# Side-chain substitutions in a minibinder against a bacterial transcriptional repressor

The site on this transcriptional repressor, from the Terrabacteria group, is a largely helical surface where nonpolar side chains lie among charged and polar ones. A binder has to cover the former without leaving the latter cut off from both water and hydrogen-bonding partners.

Target sequence, possibly a single domain of the protein: MRNSIQRNLVYDIIQVSCDHPTADMVYLRAKQTMPKISLGTVYRNLNELVELGKILRINVPGDSDRFDKMLVKHSHFFCEKCKSILDINEINLNDVVNEIEINNNIKILSNQISLYGICSKCQEKK

Starting 87-residue minibinder: DREEEQERMLKLILRIYKVFLEVFEGDDDDDDDDYDLYINPQKDNNGNPYLVMTVKSGDDSEQYSFDLDVSEKDIKEALKEIKKKLQ

All structures and effects here are computational, with each verdict resting on a predicted interface rather than an assay. Each design was built from, and compared with, the best one so far, called the working design. Residues belong to the binder unless marked as the target's.

The starting binder laid its first helix, from Gln6 to Leu21, across the site. Asp34, in an acidic loop, and Asp36 and Leu37, in the first strand, met the target's N-terminal segment.

## Design 1: Trp10, Ile20 and Tyr36

Tryptophan was put in place of Leu10, which packed against target Val16 and Arg29; isoleucine in place of Phe20, which lay on target Ile5; and tyrosine in place of Asp36, which hydrogen-bonded to target Ser4. The design was predicted to bind far more weakly. No reliable complex emerged, so crowding by the new rings is only one possible cause.

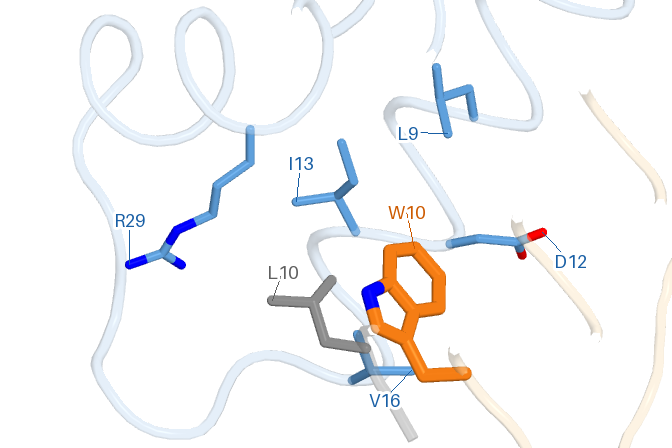
Tryptophan in place of Leu10 near target Val16 and Arg29, with the old side chain gray, the new one orange and target residues blue. Throughout, dashed lines are the polar contacts of just the one model drawn; the discussion ignores those that don't recur across predictions.

## Design 2: Met14, Glu34 and Glu36

Methionine went in place of Leu14, which packed on target Ile13 and Gln32 and made a backbone hydrogen bond with target Thr33. Glutamate went in place of both Asp34, the salt-bridge partner of target Arg2, and Asp36, beside target Ser4. This combination scored far below the working design.

Met14 rested on target Ile13 and Arg29, while the glutamates merely grazed the target, without the salt bridge or the Ser4 bond. Charge was conserved, which suggests that carboxylate placement mattered, although methionine may have shared the blame.

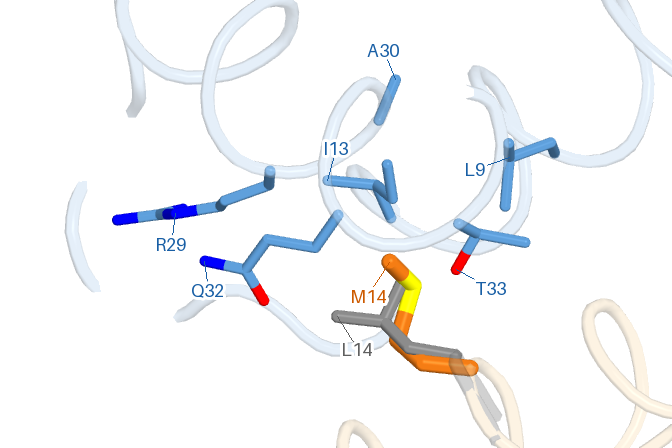
Methionine in place of Leu14, with target Ile13, Arg29, Gln32 and Thr33.

## Design 3: Tyr10, Leu20 and Gln34

This design had tyrosine in place of Leu10, leucine in place of Phe20 and glutamine in place of Asp34. The original residues met target Val16 and Arg29, Ile5, and Arg2, respectively. Predicted binding was much worse, and the binder could not be placed with confidence. Neutral glutamine cannot form a salt bridge, but altered packing along the helix could equally have been responsible.

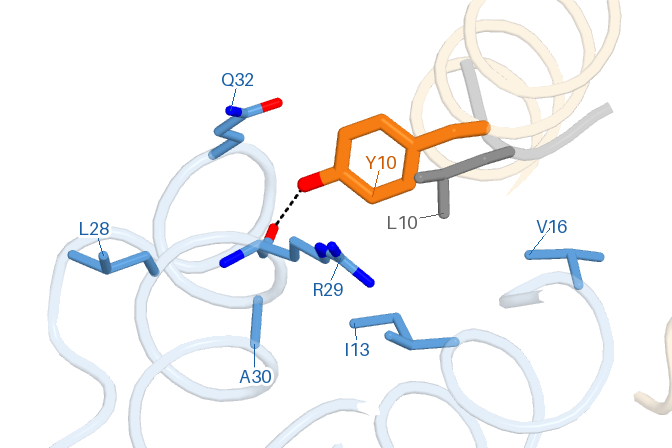
Tyrosine in place of Leu10, near target Ile13, Val16 and Arg29.

## Design 4: Ile10, Trp13 and Phe25

Isoleucine was introduced in place of Leu10 and tryptophan in place of Ile13, both at helix positions touching target Val16. Phenylalanine went in place of Glu25, which brushed target Met1 and Arg2. The set was predicted to be very harmful and gave no dependable pose. An indole may be too large for the middle of the contact face, though it was not tested alone.

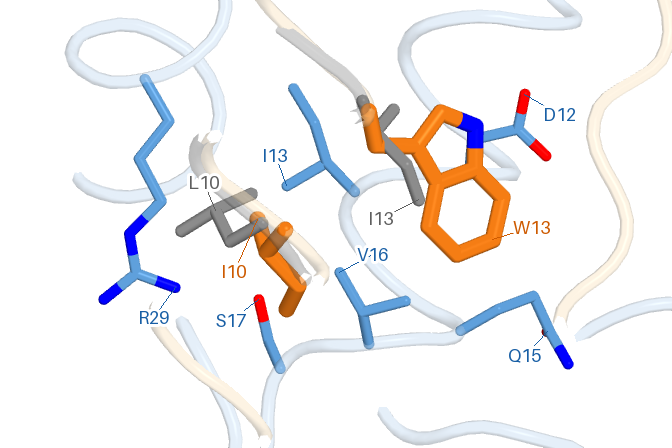
Tryptophan in place of Ile13 and isoleucine in place of Leu10, overlaid on the earlier pose near target Asp12, Val16 and Arg29.

## Design 5: Asn6, Arg14 and Pro25

The substitutions were asparagine in place of Gln6, which lay against target Cys18; arginine in place of Leu14, beside target Ile13 and Gln32; and proline in place of the peripheral Glu25. The result scored far below the working design, with its binding mode unresolved. Arginine might have brought charge too close to target Arg29, and proline might have distorted the end of the helix.

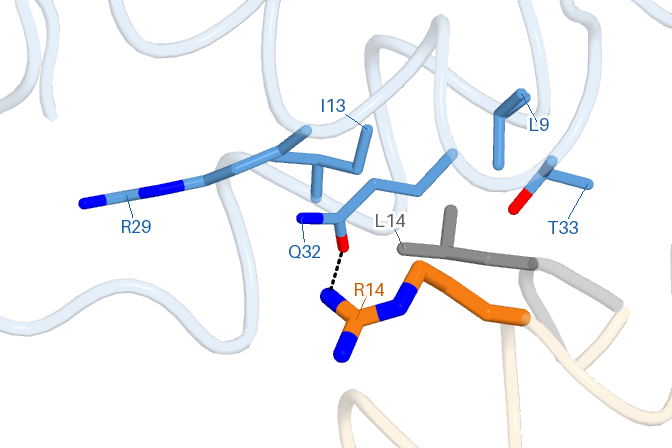
Arginine in place of Leu14, with target Ile13, Arg29 and Gln32.

## Design 6: Glu21, Glu36 and Met39

Glutamate was put in place of Leu21, which packed on target Met1 and Met34, and in place of Asp36, bonded to target Ser4. Methionine went in place of Ile39, a strand residue just within reach of target Asp12. The design was predicted to bind worse.

Glu21 still touched both methionines and Met39 packed on target Asp12, but Glu36 again lacked the Ser4 bond. That loss, or the cost of setting a carboxylate against nonpolar side chains, could explain the decline.

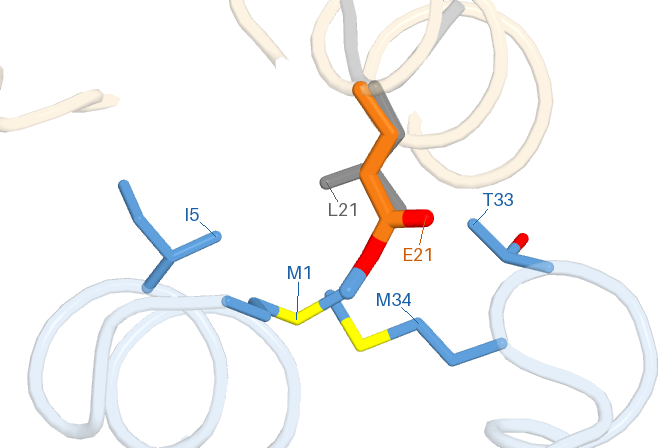
Glutamate in place of Leu21, near target Met1 and Met34.

## Design 7: Ala30

Alanine went in place of Asp30, a loop residue with no lasting target contact. The substitution was predicted to be harmless but brought no gain. Ala30 also stayed clear of the target, suggesting that this charge in the acidic loop was dispensable.

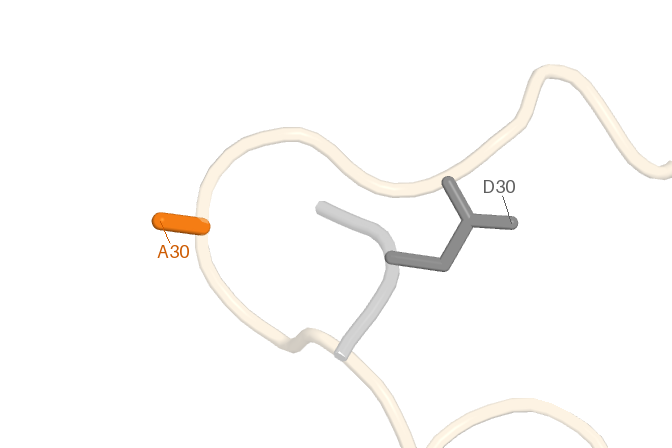
Alanine in place of Asp30, with the old binder overlaid on the new pose and no target residue close enough to draw.

## Design 8: Ser36

Serine was put in place of Asp36, the strand residue hydrogen-bonded to target Ser4. On its own, this substitution was predicted to weaken binding.

Ser36 only skimmed target Ser4. Elsewhere, Leu21 lost target Met34 and Glu25 settled against target Met1. Together with the glutamate variants, this suggests that the position needed both the carboxylate of aspartate and its particular reach.

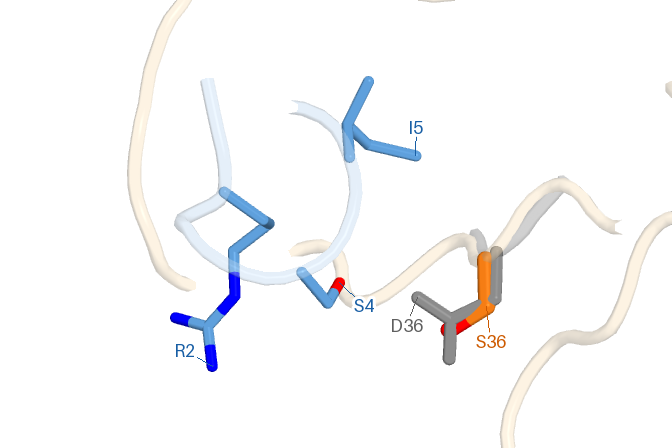
Serine in place of Asp36, with target Arg2, Ser4 and Ile5.

## Design 9: Arg43

Arginine went in place of Lys43, which sat on the first strand without a steady target partner. The design scored level with the working design. Arg43 found no partner either, as might be expected of a charge-conserving exchange outside the interface.

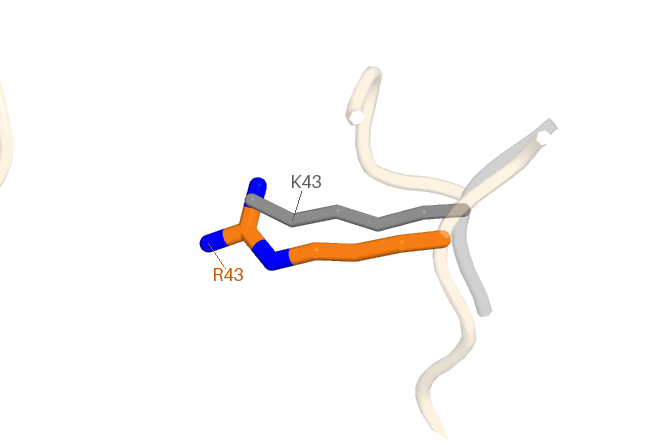
Arginine in place of Lys43, with no target residue within drawing range.

## Design 10: Ala6

Alanine was introduced in place of Gln6, which packed against target Cys18 near the start of the binder's helix. The variant was predicted to bind more tightly and became the working design.

Ala6 kept the contact with target Cys18. A methyl group probably provided that packing without confining a flexible polar side chain, and alanine's high helix propensity may also have helped.

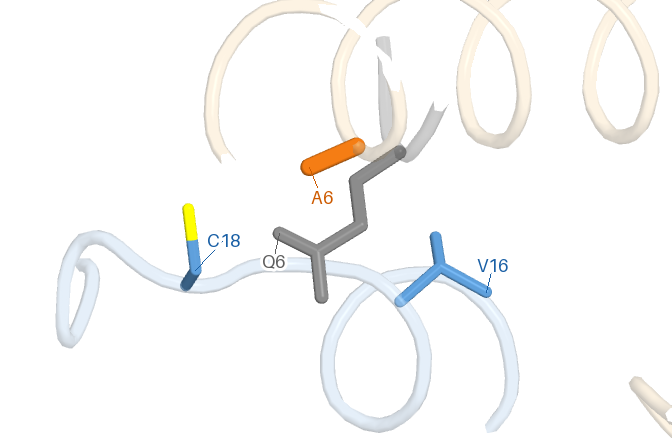
Alanine in place of Gln6, beside target Val16 and Cys18.

## Design 11: Leu3, Phe21 and Lys36

Leucine went in place of Glu3, which grazed target Cys18; phenylalanine in place of Leu21, which lay on target Met34; and lysine in place of Asp36, the partner of target Ser4. The three were predicted to be very harmful together, leaving no trustworthy model of the complex. Lysine plausibly contributed by replacing a useful carboxylate with positive charge near target Arg2.

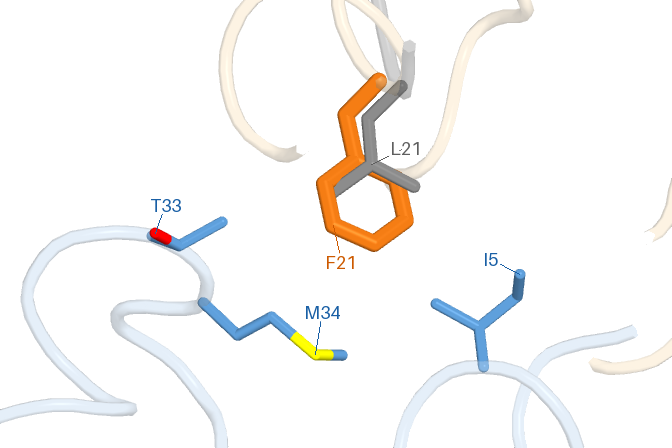
Phenylalanine in place of Leu21, with target Ile5, Thr33 and Met34.

## Design 12: Trp9, Thr17 and Gln38

This design carried tryptophan in place of Met9, which touched target Val16; glutamine in place of Tyr38, at the fringe of target Asn8; and threonine in place of Tyr17. Tyr17 packed among target Ile5, Leu9, Asp12 and Thr33, hydrogen-bonding to Asp12 and to the target backbone at Asn8 and Leu9.

Far weaker binding was predicted, and the pose was uncertain. Threonine has a hydroxyl but neither the reach nor the surface of tyrosine, making it a likely, though unproven, cause.

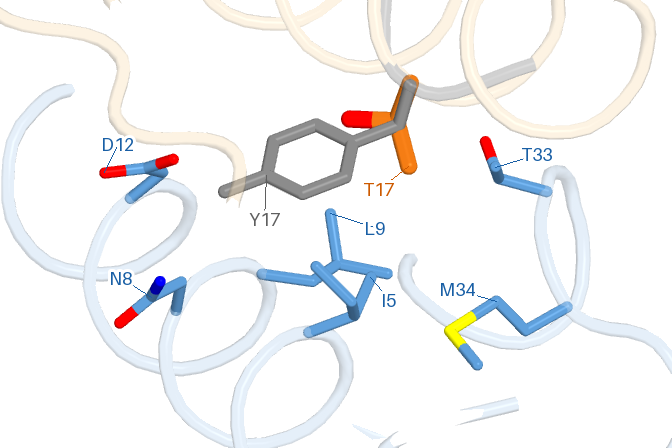
Threonine in place of Tyr17, among target Ile5, Asn8, Leu9, Asp12 and Thr33.

## Design 13: Thr18, Val39 and Gln56

Threonine was put in place of Lys18 and valine in place of Ile39, which lightly touched target Thr33 and Asp12, respectively. Glutamine went in place of Lys56, on the second strand and outside the interface. Predicted binding was essentially unchanged, and the set was not retained.

Thr18 hydrogen-bonded to target Thr33, Val39 remained marginal and Gln56 made no contact. The added bond brought no net gain, and the contacts do not show why.

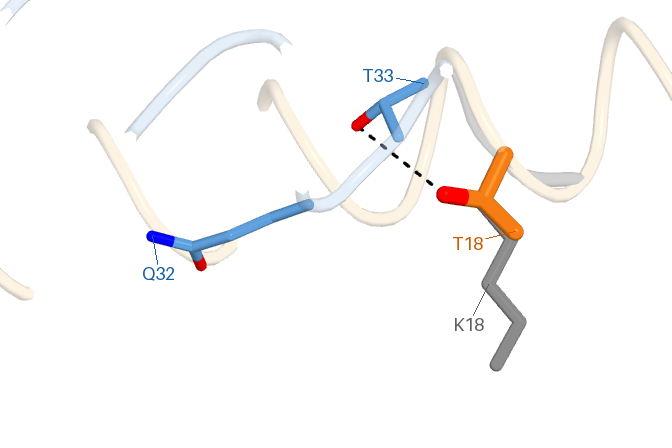
Threonine in place of Lys18 near target Gln32 and Thr33, with the old binder overlaid on the new pose.

## Design 14: Gln56

Glutamine in place of Lys56, which had no steady target contact, was next examined alone. It was predicted to be neutral. Gln56 likewise stayed off the interface, so it was unlikely to have masked a benefit in the preceding design.

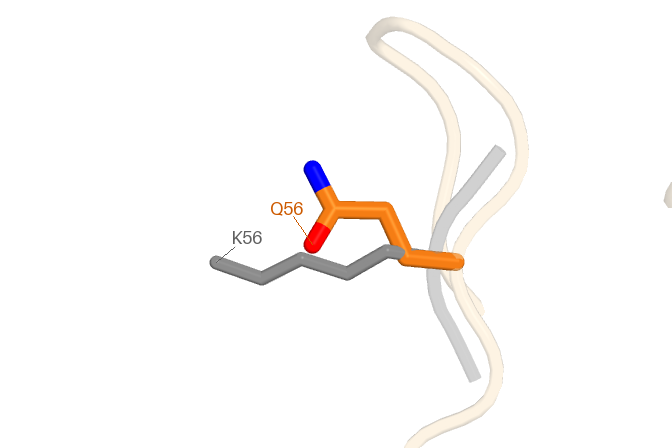
Glutamine in place of Lys56, with no target residue near enough to show.

## Design 15: Glu2, Leu6 and Arg37

Glutamate went in place of the binder's Arg2, which skimmed target Cys18, and leucine in place of Ala6, which packed on it. Arginine went in place of Leu37, whose backbone hydrogen-bonded to target Asn8. The design scored far below the working design and had no credible pose. Leucine may have overfilled the space at position 6, or arginine may have unsettled the strand.

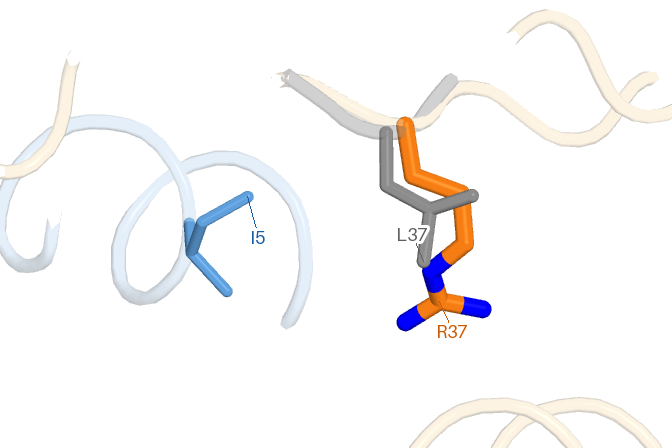
Arginine in place of Leu37 near target Ile5, overlaid on the earlier pose.

## Design 16: Leu13, Met15 and Glu29

Leucine was introduced in place of Ile13, which by then packed on target Asp12 and Val16. Methionine went in place of Arg15 in the helix and glutamate in place of Asp29 in the loop, where neither original residue engaged the target. The design was predicted to bind better, and all three substitutions were carried forward.

Leu13 packed on target Asp12 and Ile13, Ile39 gained packing on target Asp12, and Met15 and Glu29 remained out of contact. Leucine branches farther from the backbone than isoleucine and may have fitted better, although its contribution was not isolated.

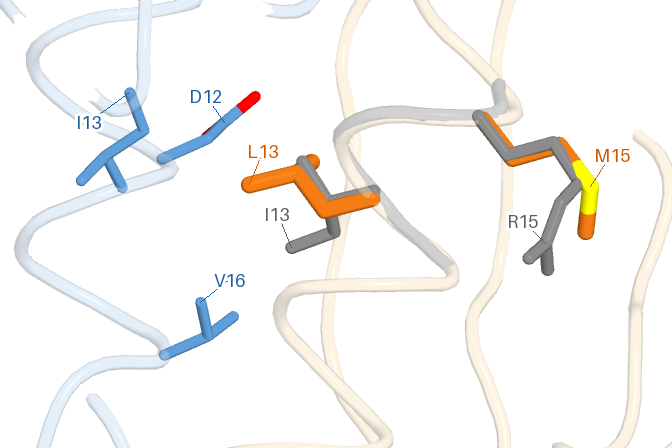
Leucine in place of Ile13 and methionine in place of Arg15, near target Asp12, Ile13 and Val16, with the old binder overlaid on the new pose.

## Design 17: Leu9, Thr18 and Val41

Leucine went in place of Met9, which packed on target Val16; threonine in place of Lys18, at the edge of target Thr33; and valine in place of Pro41, a strand residue that grazed target Val16. The combination scored above the working design and replaced it.

Leu9 and Val41 kept their predecessors' contacts. Thr18 bonded to target Thr33 through both side chain and backbone, while Leu14 gave up its backbone bond there. Since Thr18 had appeared earlier without net benefit, the gain may have involved the less flexible leucine or the strand-favoring valine.

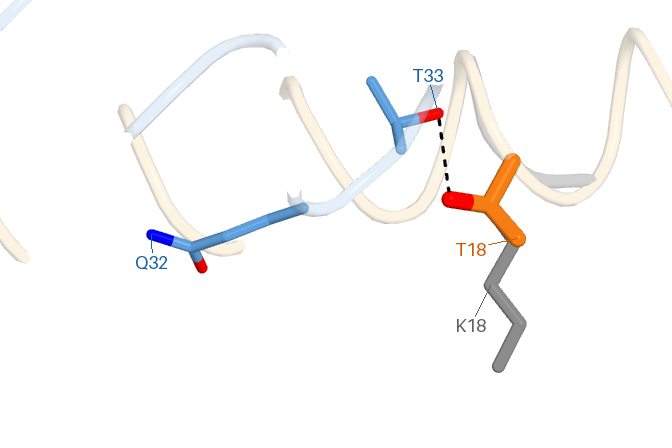
Threonine in place of Lys18 beside target Gln32 and Thr33, with the old binder superimposed on the new pose.

## Design 18: Phe17, Thr25 and Val39

Phenylalanine was put in place of Tyr17, which hydrogen-bonded to target Asn8, Leu9 and Asp12. Threonine went in place of Glu25, loosely touching target Met1 and Arg2, and valine in place of Ile39, near target Asp12. The design was predicted to bind much more weakly.

Phe17 still packed on target Ile5, Asn8, Leu9 and Asp12 but made no hydrogen bonds. Thr25 lost contact, Val39 gained a backbone bond with target Asp12, and the backbone bond to target Thr33 returned from Thr18 to Leu14. Val39 had been tolerated in design 13, so the missing tyrosine hydroxyl was the likeliest cause, though Thr25 could not be excluded.

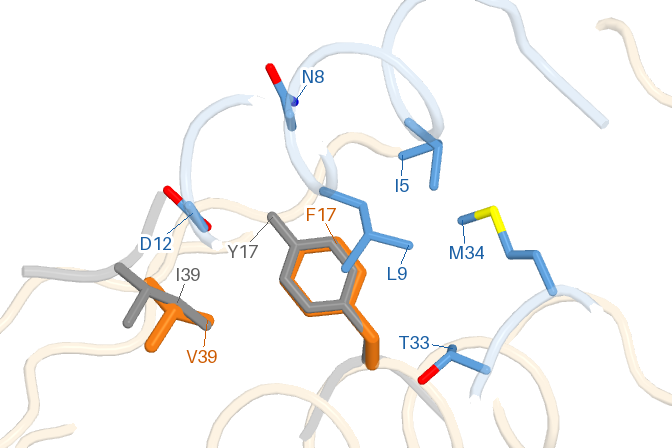
Phenylalanine in place of Tyr17 and valine in place of Ile39, with target Ile5, Asn8, Leu9 and Asp12.

## The final design

Design 17 was the best overall and was predicted to bind far better than the starting binder, with a confidently modelled interface. It carried Ala6, Leu9, Leu13, Met15, Thr18, Glu29 and Val41.

Final sequence: DREEEAERLLKLLLMIYTVFLEVFEGDDEDDDDDYDLYINVQKDNNGNPYLVMTVKSGDDSEQYSFDLDVSEKDIKEALKEIKKKLQ

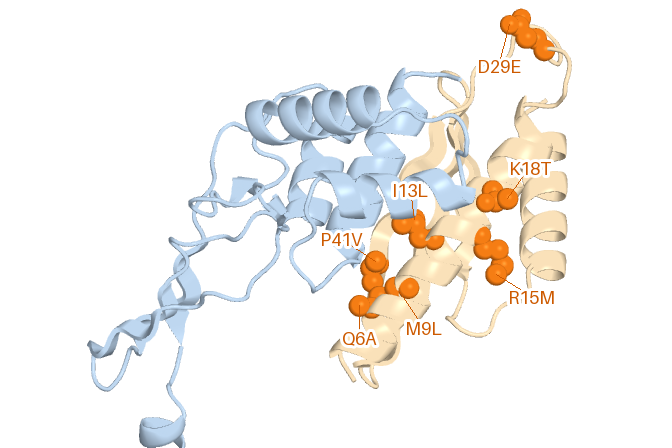
The final complex, with the target pale blue, the binder pale orange and side chains that differ from the start as orange spheres.

## What the target wants from a binder

The predictions favored a helix with a compact aliphatic face: alanine at position 6 against target Cys18, and leucines at 9, 10, 13 and 14 over target Asp12, Ile13, Val16, Arg29 and Gln32. Tyrosine at 17 appeared central, supplying a ring for packing and a hydroxyl for polar partners. Beyond it, Thr18 bonded to target Thr33, Phe20 covered target Ile5, and Leu21 met target Met1 and Met34.

Beside the target's N terminus, the predictions favored aspartates at 34 and 36. Both formed salt bridges with target Arg2 in the final model, where Asp36 also bonded to target Ser4 and the Leu37 backbone to target Asn8. The remote positions 30, 43 and 56 tolerated the substitutions tried.

The changes to avoid were replacing either of those aspartates, even with glutamate, removing Tyr17 or its hydroxyl, and putting aromatic rings at 9, 10, 13 or 21 or charges at 14 or 21. Among these, only serine in place of Asp36 was predicted to be harmful in isolation; the other cautions were inferred from combined substitutions.